# Shaping an antibody against the molybdopterin synthase sulfur carrier subunit

Our target is the bacterial molybdopterin synthase sulfur carrier subunit, a small protein that supplies sulfur for making the molybdenum cofactor.

Here is its sequence: MTAQVTIRYFASLRETAGVPSESFTTAAANARELYEQLSHRYGFKLEEKHLKLSINRSYQPFESTIKSGDEIAFIPPVSGG

The site spans strand residues R8, K52, S54, E71, A73 and I75, loop residues F10, R57 through P61 and G80, and helix residue R14. It therefore offers both hydrophobic surface and several positive charges.

We start from this antibody Fv, numbered sequentially along each chain: VH: EVQLVESGAEVKKPGSSVKVSCKASGDTSSSFKISWVRQAPGQGLEWMGGIDSVDDTTNYAQKFQGRVTITADESTSTAYMELSSLRSEDTAVYYCARVVLRYADDGGYFDVMDVWGQGTTVTVSS VL: QSALTQPASVSGSLGQSVTISCTGSSSDLGGNNYFSWYQQHPGKAPNLMIYDTNRASGVSNRFSGSKSGNTASLTISGLQAEDEADYYCSSQTKDDKQVFGGGTKLTVL

Folding the sequences together gives this model.
Amino acid sequence: MTAQVTIRYFASLRETAGVPSESFTTAAANARELYEQLSHRYGFKLEEKHLKLSINRSYQPFESTIKSGDEIAFIPPVSGG
Amino acid sequence: EVQLVESGAEVKKPGSSVKVSCKASGDTSSSFKISWVRQAPGQGLEWMGGIDSVDDTTNYAQKFQGRVTITADESTSTAYMELSSLRSEDTAVYYCARVVLRYADDGGYFDVMDVWGQGTTVTVSS
Amino acid sequence: QSALTQPASVSGSLGQSVTISCTGSSSDLGGNNYFSWYQQHPGKAPNLMIYDTNRASGVSNRFSGSKSGNTASLTISGLQAEDEADYYCSSQTKDDKQVFGGGTKLTVL
């Protein structure tokens, strides 16, 4: 099963990904697995424990399931931008 | 869509504690981020602290550190604020507010308080 | 020594425009310049009006937000009687605390 989601990048994640956002198709079961996929794809240095997750502009746990149409953001620490 | 309903008014004596509840309804999500803001009569808004129910991370204004405890029960979509060692200057309306993420035009992000409870009046008098 | 400074009051006549300022302390905000504006009528909860420079859902286009450096401005055009209220700016300090300005009482003449 796959989902097509919109991923938004901020701060160091945006710089590393090279885009502010993208449409991404994934078979990831949850946001944790999705972040692992994106980390391998782009070489992200930030570990999950240093991030907050937002799904459709609400803060959610990394074990949250994802579905087609979701807007997903991985939020670095505020002062680290 | 989301509504926040707070517990009823309280009359308390100095030295006691008060615990105010804030129940979210109309949202199917079990996760939430809540801030507590108080307002003394004729005064401005004063942020007390907040909680992210995802990891139970709390953040308290320095003024209230050591007297305020904010907790959440994800199973009932309810947040709680307890203020101890009450004094007459703690007489105020206590609001809860849902915290959500917003994007800025320059590509940044920040939190806002987009839905507010009706307020709970706490009166501290001898 | 408030982290956010607002005038205590402003006034304007029906149909005119008024601007309320909010200046952040750079030592407290640490370069953060995202401000939000809340409206509060007597006896009611605050209501989100502006986040950064955008209107919240359902807010009249008579309300607009702008910013320059550490100063945010809320402009209300075409003043109406129901605009008479208290207005609070809010932001985030460098140590991740939310803060409010002291509030501005808008009187519509």

In CDR-H3, VH L101 makes a backbone hydrogen bond with target R57, which also lies near VH R102. VH Y103 and Y109 both rest on target F10, and VH D111 hydrogen bonds to target Y59. In CDR-H2, VH D52 and D55 form salt bridges with target K52.

All structures and outcomes here come from computed predictions of the interface, with no affinity measured. Each mutant is built on, and compared with, the best design so far, which we call the incumbent.

## Mutant 1

We begin with VH Y103R and G107D, and the pair scores below the incumbent. The tyrosine lies against target R8, F10, R57 and E71, while the glycine grazes F10 and R14. The mutant cannot be placed reliably, so we can only suspect that an arginine is unwelcome beside two target arginines.

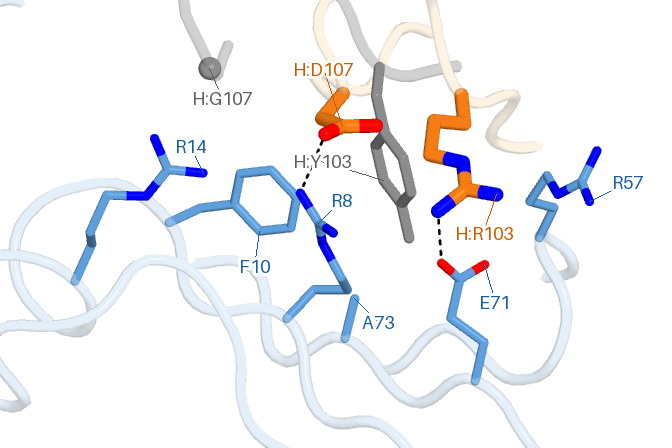
VH Y103R and G107D, with old side chains in gray, new ones in orange, and target R8, F10, R14, R57, E71 and A73 in blue. In every panel, a dashed line is a polar contact in that particular model; only those that persist from model to model count as bonds in the text.

## Mutant 2

VH R102Q with VL G31D scores far above the incumbent, and both swaps carry forward. The old arginine holds a positive charge close to target R57, whereas glutamine hydrogen bonds to it. VH S31 also gains a backbone hydrogen bond to target Q60. VL position 31 makes no lasting contact either way, so relieved repulsion is the likelier explanation, though neither swap is tested alone.

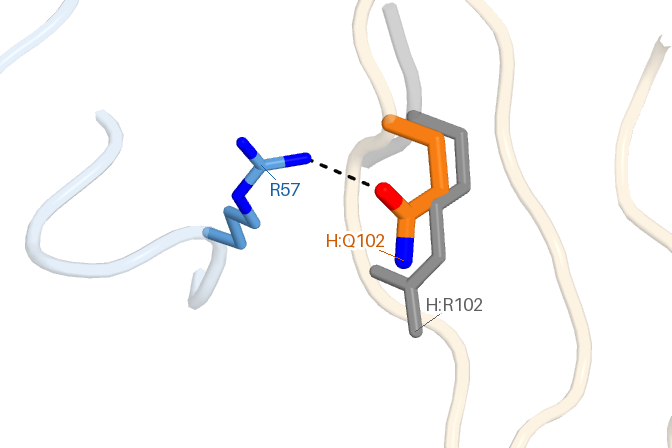
VH R102Q beside target R57.

## Mutant 3

Next, VH L101M and Y103D put the design far below the incumbent. Methionine keeps the backbone bond to target R57. Aspartate trades the ring's broad packing for salt bridges with target R8 and R57, but sits near the negative E71. Those bridges may be poor compensation for a lost aromatic surface.

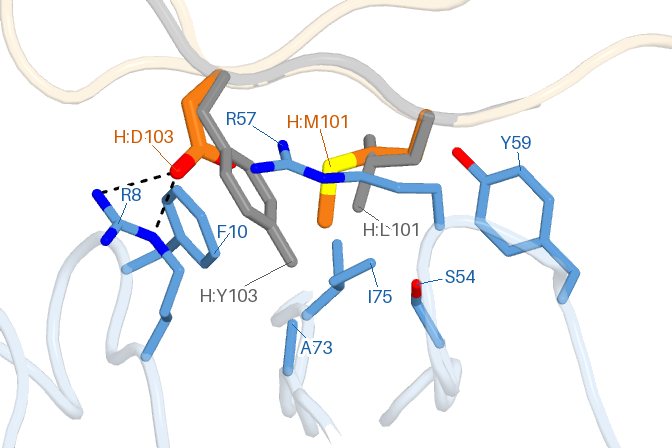
VH L101M and Y103D among target R8, F10, R57, Y59 and I75.

## Mutant 4

The triple swap VH K33M, Q102W and Y109V scores far below the incumbent. The original residues engage target Y59, R57, and the F10 and I75 patch, respectively. No dependable model of the new complex emerges, so we cannot say which disturbance matters most.

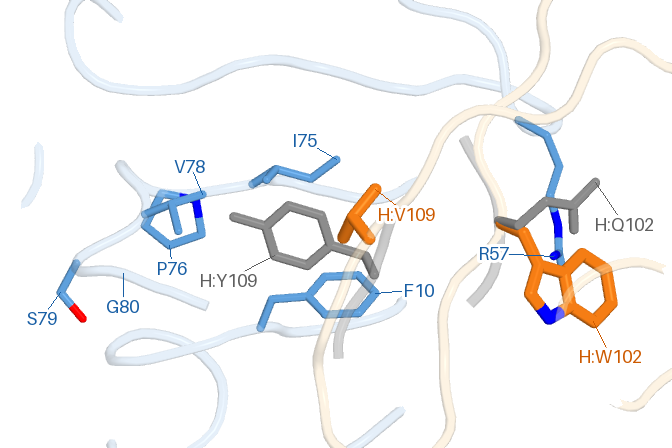
VH Y109V and Q102W with target F10, R57, I75 and P76.

## Mutant 5

With VH D111W and VL Y34H, the score falls far below the incumbent's. Tryptophan still touches target Y59 but lacks the aspartate's hydrogen bond, and histidine gives up the tyrosine's contact with target G81. VH L101 also loses target Y59, and VH Y109 its bond to target P76, suggesting that the bulky ring displaces its neighbours.

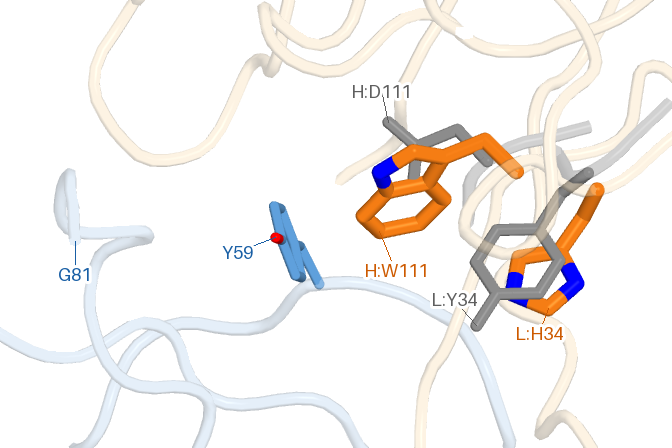
VH D111W and VL Y34H with target Y59 and G81.

## Mutant 6

VH D52L plus Y103F scores above the incumbent and takes its place. Leucine exchanges a salt bridge with target K52 for packing against K52 and Y59. Phenylalanine keeps the tyrosine's partners, target R8, F10, R57, E71 and A73, so the hydroxyl looks dispensable. Extra hydrophobic contact may help, but we cannot divide the credit.

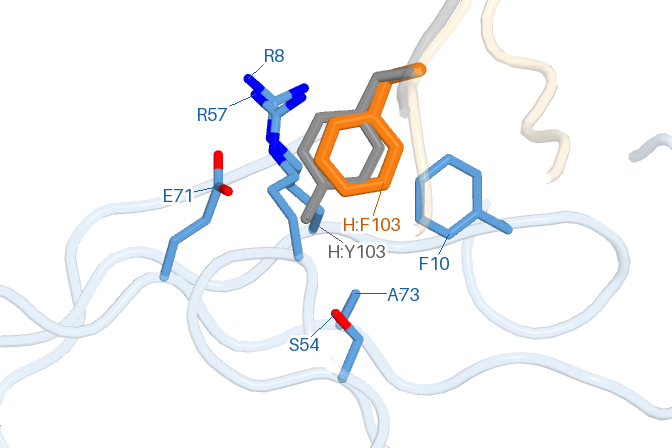
VH Y103F against target R8, F10, R57, E71 and A73.

## Mutant 7

Now come VH S30N, VH K33F and VL Y34H, which together score below the incumbent. Phenylalanine meets target Y59 as the lysine does, asparagine loses a faint touch on target Q60, and the VL position stays off the target. The cost may be indirect, since VH S31, Y109 and D111 each lose an interaction.

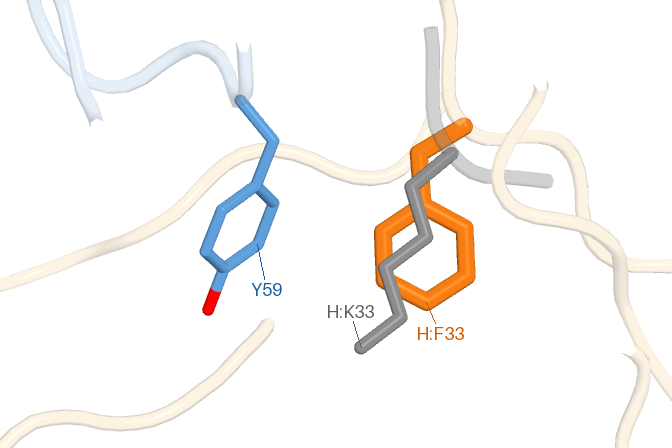
VH K33F next to target Y59.

## Mutant 8

Combining VH L101E with Y109A leaves us far below the incumbent. Both original side chains cover target I75, with leucine also on R57 and Y59 and tyrosine on F10. The mutant's placement is uncertain, but adding charge to this hydrophobic patch while removing a ring is plausibly costly.

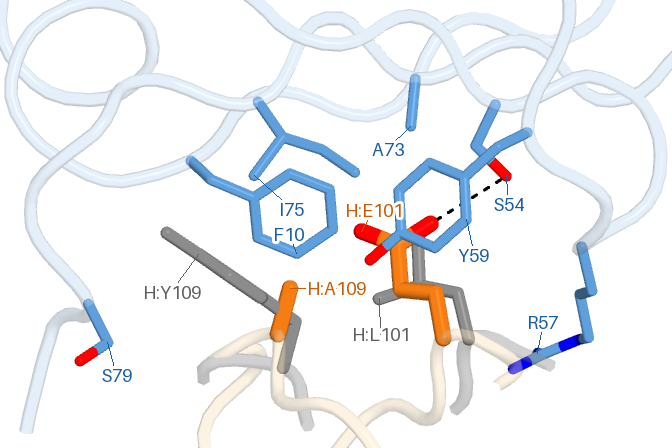
VH L101E and Y109A with target F10, R57, Y59 and I75.

## Mutant 9

The mutant carrying VH Y109W and D111M scores below the incumbent. Tryptophan keeps target F10 and I75 and extends along V78 to G80, but drops the tyrosine's hydrogen bonds to the target backbone. Methionine touches target Y59 without the aspartate's bond, and VH K33 and L52 lose some packing. Wider coverage apparently cannot repay these losses.

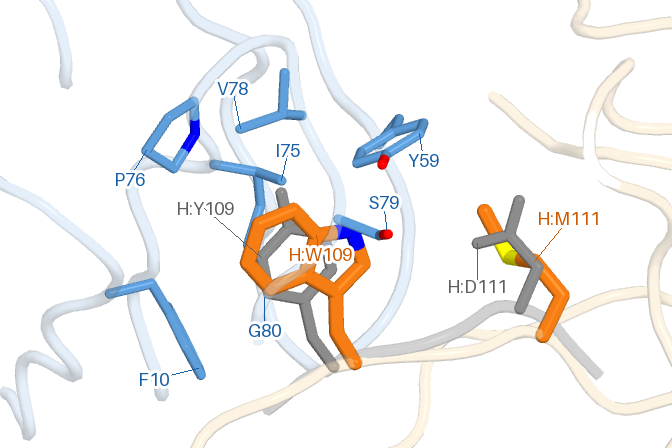
VH Y109W and D111M with target F10, Y59, I75 and V78 to G80.

## Mutant 10

VH K33A, VH Y109E and VL Q98F lift the score above the incumbent's, so we keep all three. Alanine lets go of target Y59. Glutamate still lies on target F10 and I75, though without the tyrosine's bonds to the P76 and V78 backbone, and VL position 98 has no stable contact before or after. VH S30 gains a hydrogen bond to target Q60, but the contacts do not clearly explain the improvement.

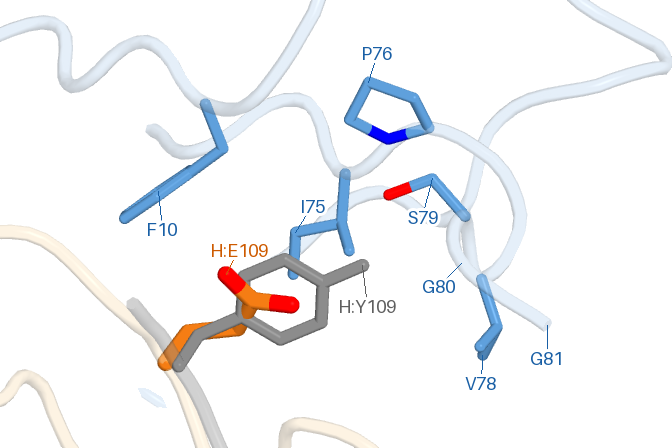
VH Y109E near target F10, I75, P76 and V78.

## Mutant 11

Swapping in VH L101N and F103I gives a score far below the incumbent's. The antibody adopts a different pose: VH position 101 leaves target R57, Y59 and I75 for P77, V78 and G80, and isoleucine retains none of the ring's contacts. We can infer that the original pair helps anchor the loop.

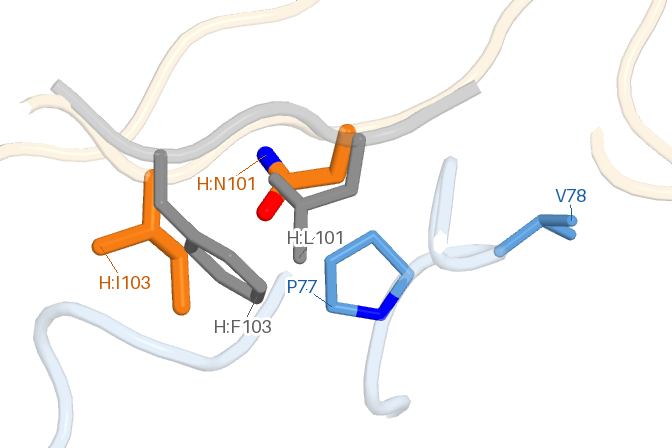
VH L101N and F103I, with the old binder laid onto the new pose, near target P77 and V78.

## Mutant 12

VH S29T together with Q102Y scores below the incumbent. Threonine turns a glancing contact with target S58 into a hydrogen bond, while tyrosine only brushes target R57, where glutamine makes one. The bond lost may be worth more than the bond gained.

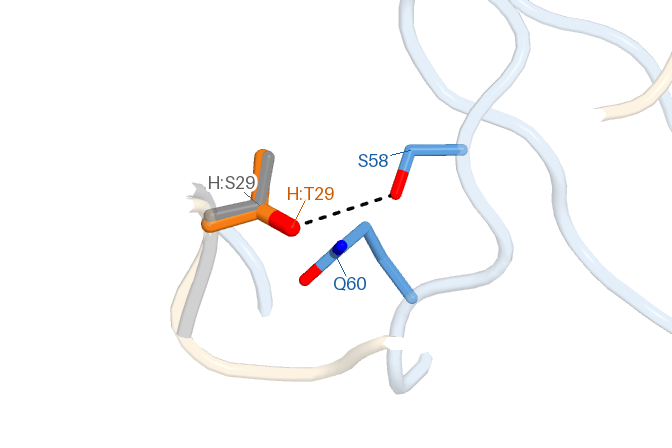
VH S29T beside target S58 and Q60.

## Mutant 13

Here we have VH E109D and D111L, and the result is below the incumbent. The shorter aspartate hardly reaches target F10 and I75, on which glutamate rests. Leucine stays against target Y59, but its side chain cannot hydrogen bond. Either loss could account for the drop.

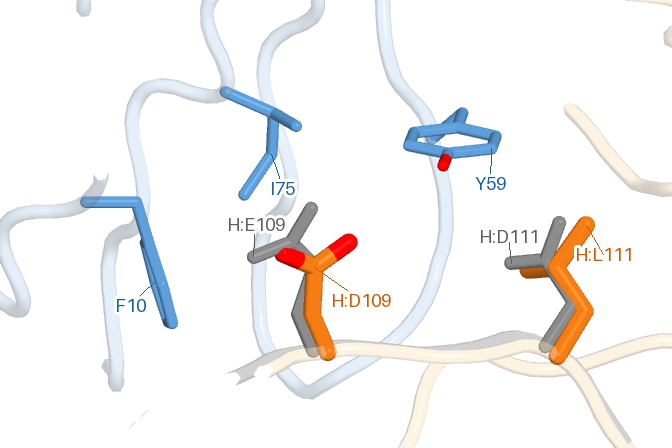
VH E109D and D111L with target F10, Y59 and I75.

## Mutant 14

VH E109Y with VL D96N scores about level with the incumbent, which stays. Tyrosine covers target F10 and I75 as glutamate does and recovers its bond to the P76 backbone; the VL position remains out of contact. Elsewhere, VH D55 gains a salt bridge to target K52, while VH S30 and D111 each lose an interaction. The changes may simply cancel.

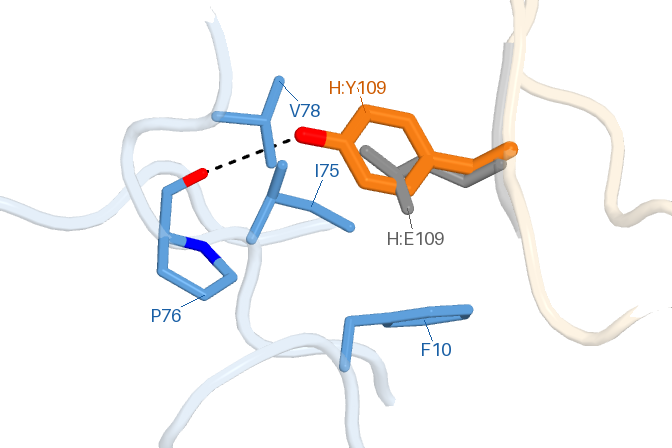
VH E109Y against target F10, I75, P76 and V78.

## Mutant 15

Together, VH S31D, L101V and G108S score far below the incumbent. Aspartate shifts to target P61, abandoning the serine's backbone bond and packing with Q60. Valine keeps target R57 and Y59 but no longer reaches I75, and VH position 108 skims target F10 as before. The first two swaps are the likelier causes.

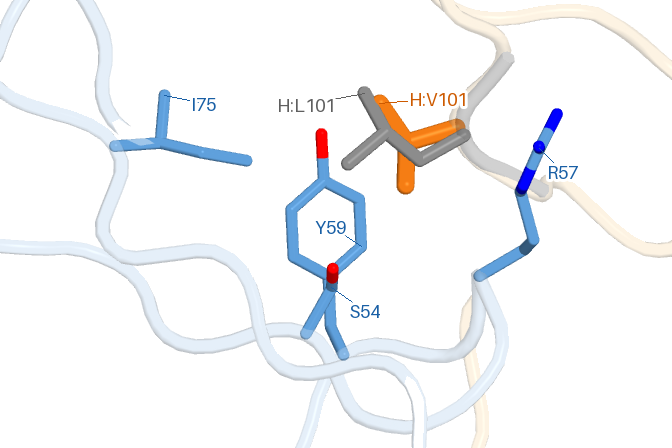
VH L101V with target S54, R57, Y59 and I75.

## Mutant 16

VH L52D and Q102M send the score far below the incumbent's. Aspartate loses the leucine's packing on target Y59 without recovering its earlier salt bridge to K52. Methionine makes only marginal contact with target R57 in place of glutamine's hydrogen bond. Both positions seem to surrender something for little return.

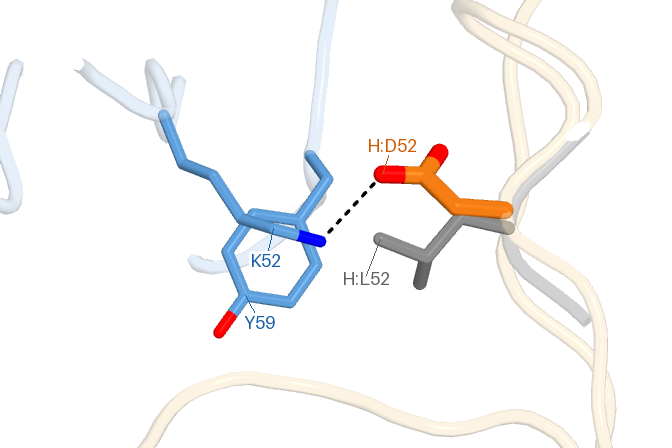
VH L52D beside target K52 and Y59.

## Mutant 17

Pairing VH A104S with E109Y leaves the score essentially unchanged, and we keep the incumbent. VH position 104 has no steady partner either way. Tyrosine again adds a bond to the target P76 backbone while preserving contact with F10 and I75, which suggests that it and glutamate serve about equally well here.

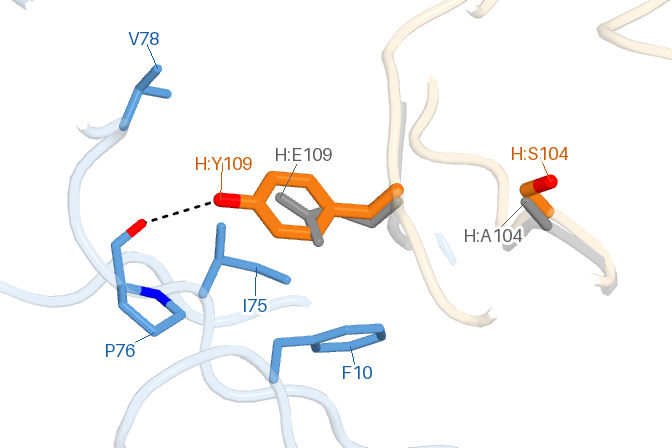
VH E109Y and A104S with target F10, I75, P76 and V78.

## Mutant 18

With VH S31L, VH L101M and VL D96Q, the design scores far below the incumbent. The new leucine loses the serine's hold on target Q60. Methionine keeps target Y59, I75 and the R57 backbone bond, but its side chain trades R57 for S54. The VL position makes no lasting contact, so suspicion falls on the VH swaps.

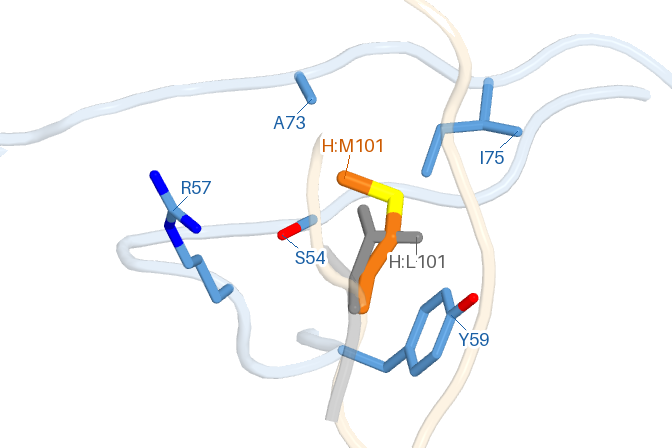
VH L101M among target S54, R57, Y59, A73 and I75.

## What this target wants

The best design is mutant 10, which scores far above the start and has a confidently predicted interface. It carries VH K33A, D52L, R102Q, Y103F and Y109E, with VL G31D and Q98F.

Here is its sequence: VH: EVQLVESGAEVKKPGSSVKVSCKASGDTSSSFAISWVRQAPGQGLEWMGGILSVDDTTNYAQKFQGRVTITADESTSTAYMELSSLRSEDTAVYYCARVVLQFADDGGEFDVMDVWGQGTTVTVSS VL: QSALTQPASVSGSLGQSVTISCTGSSSDLGDNNYFSWYQQHPGKAPNLMIYDTNRASGVSNRFSGSKSGNTASLTISGLQAEDEADYYCSSQTKDDKFVFGGGTKLTVL

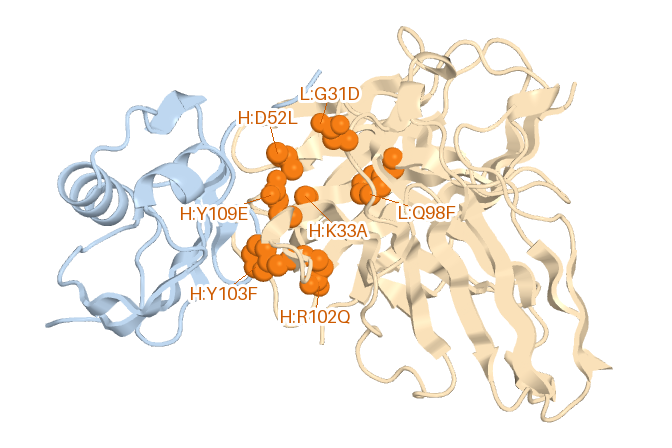
The whole final complex, with the target in pale blue, the binder in pale orange, and side chains that differ from the start as orange spheres.

The predictions favor an interface centered on CDR-H3, though swaps always come in groups, so each preference is an inference. At the core, VH position 101 suits a leucine that reaches target Y59 and I75 while its backbone pairs with R57. VH position 103 suits an aromatic ring spread over target R8, F10 and their neighbours.

Around that core, the models prefer neutral, hydrogen-bonding VH Q102 facing target R57, and VH D111 bonding to target Y59. VH position 109 takes glutamate or tyrosine, both long enough to lie on target F10 and I75. Support comes from hydrophobic VH L52 on target Y59, and from small, polar VH S30 and S31 at target Q60.

The predictions argue against putting positive charge beside target R57, replacing VH L101, removing the ring at VH position 103, or trading the hydrogen bonds to target R57, Y59 and Q60 for hydrophobic bulk.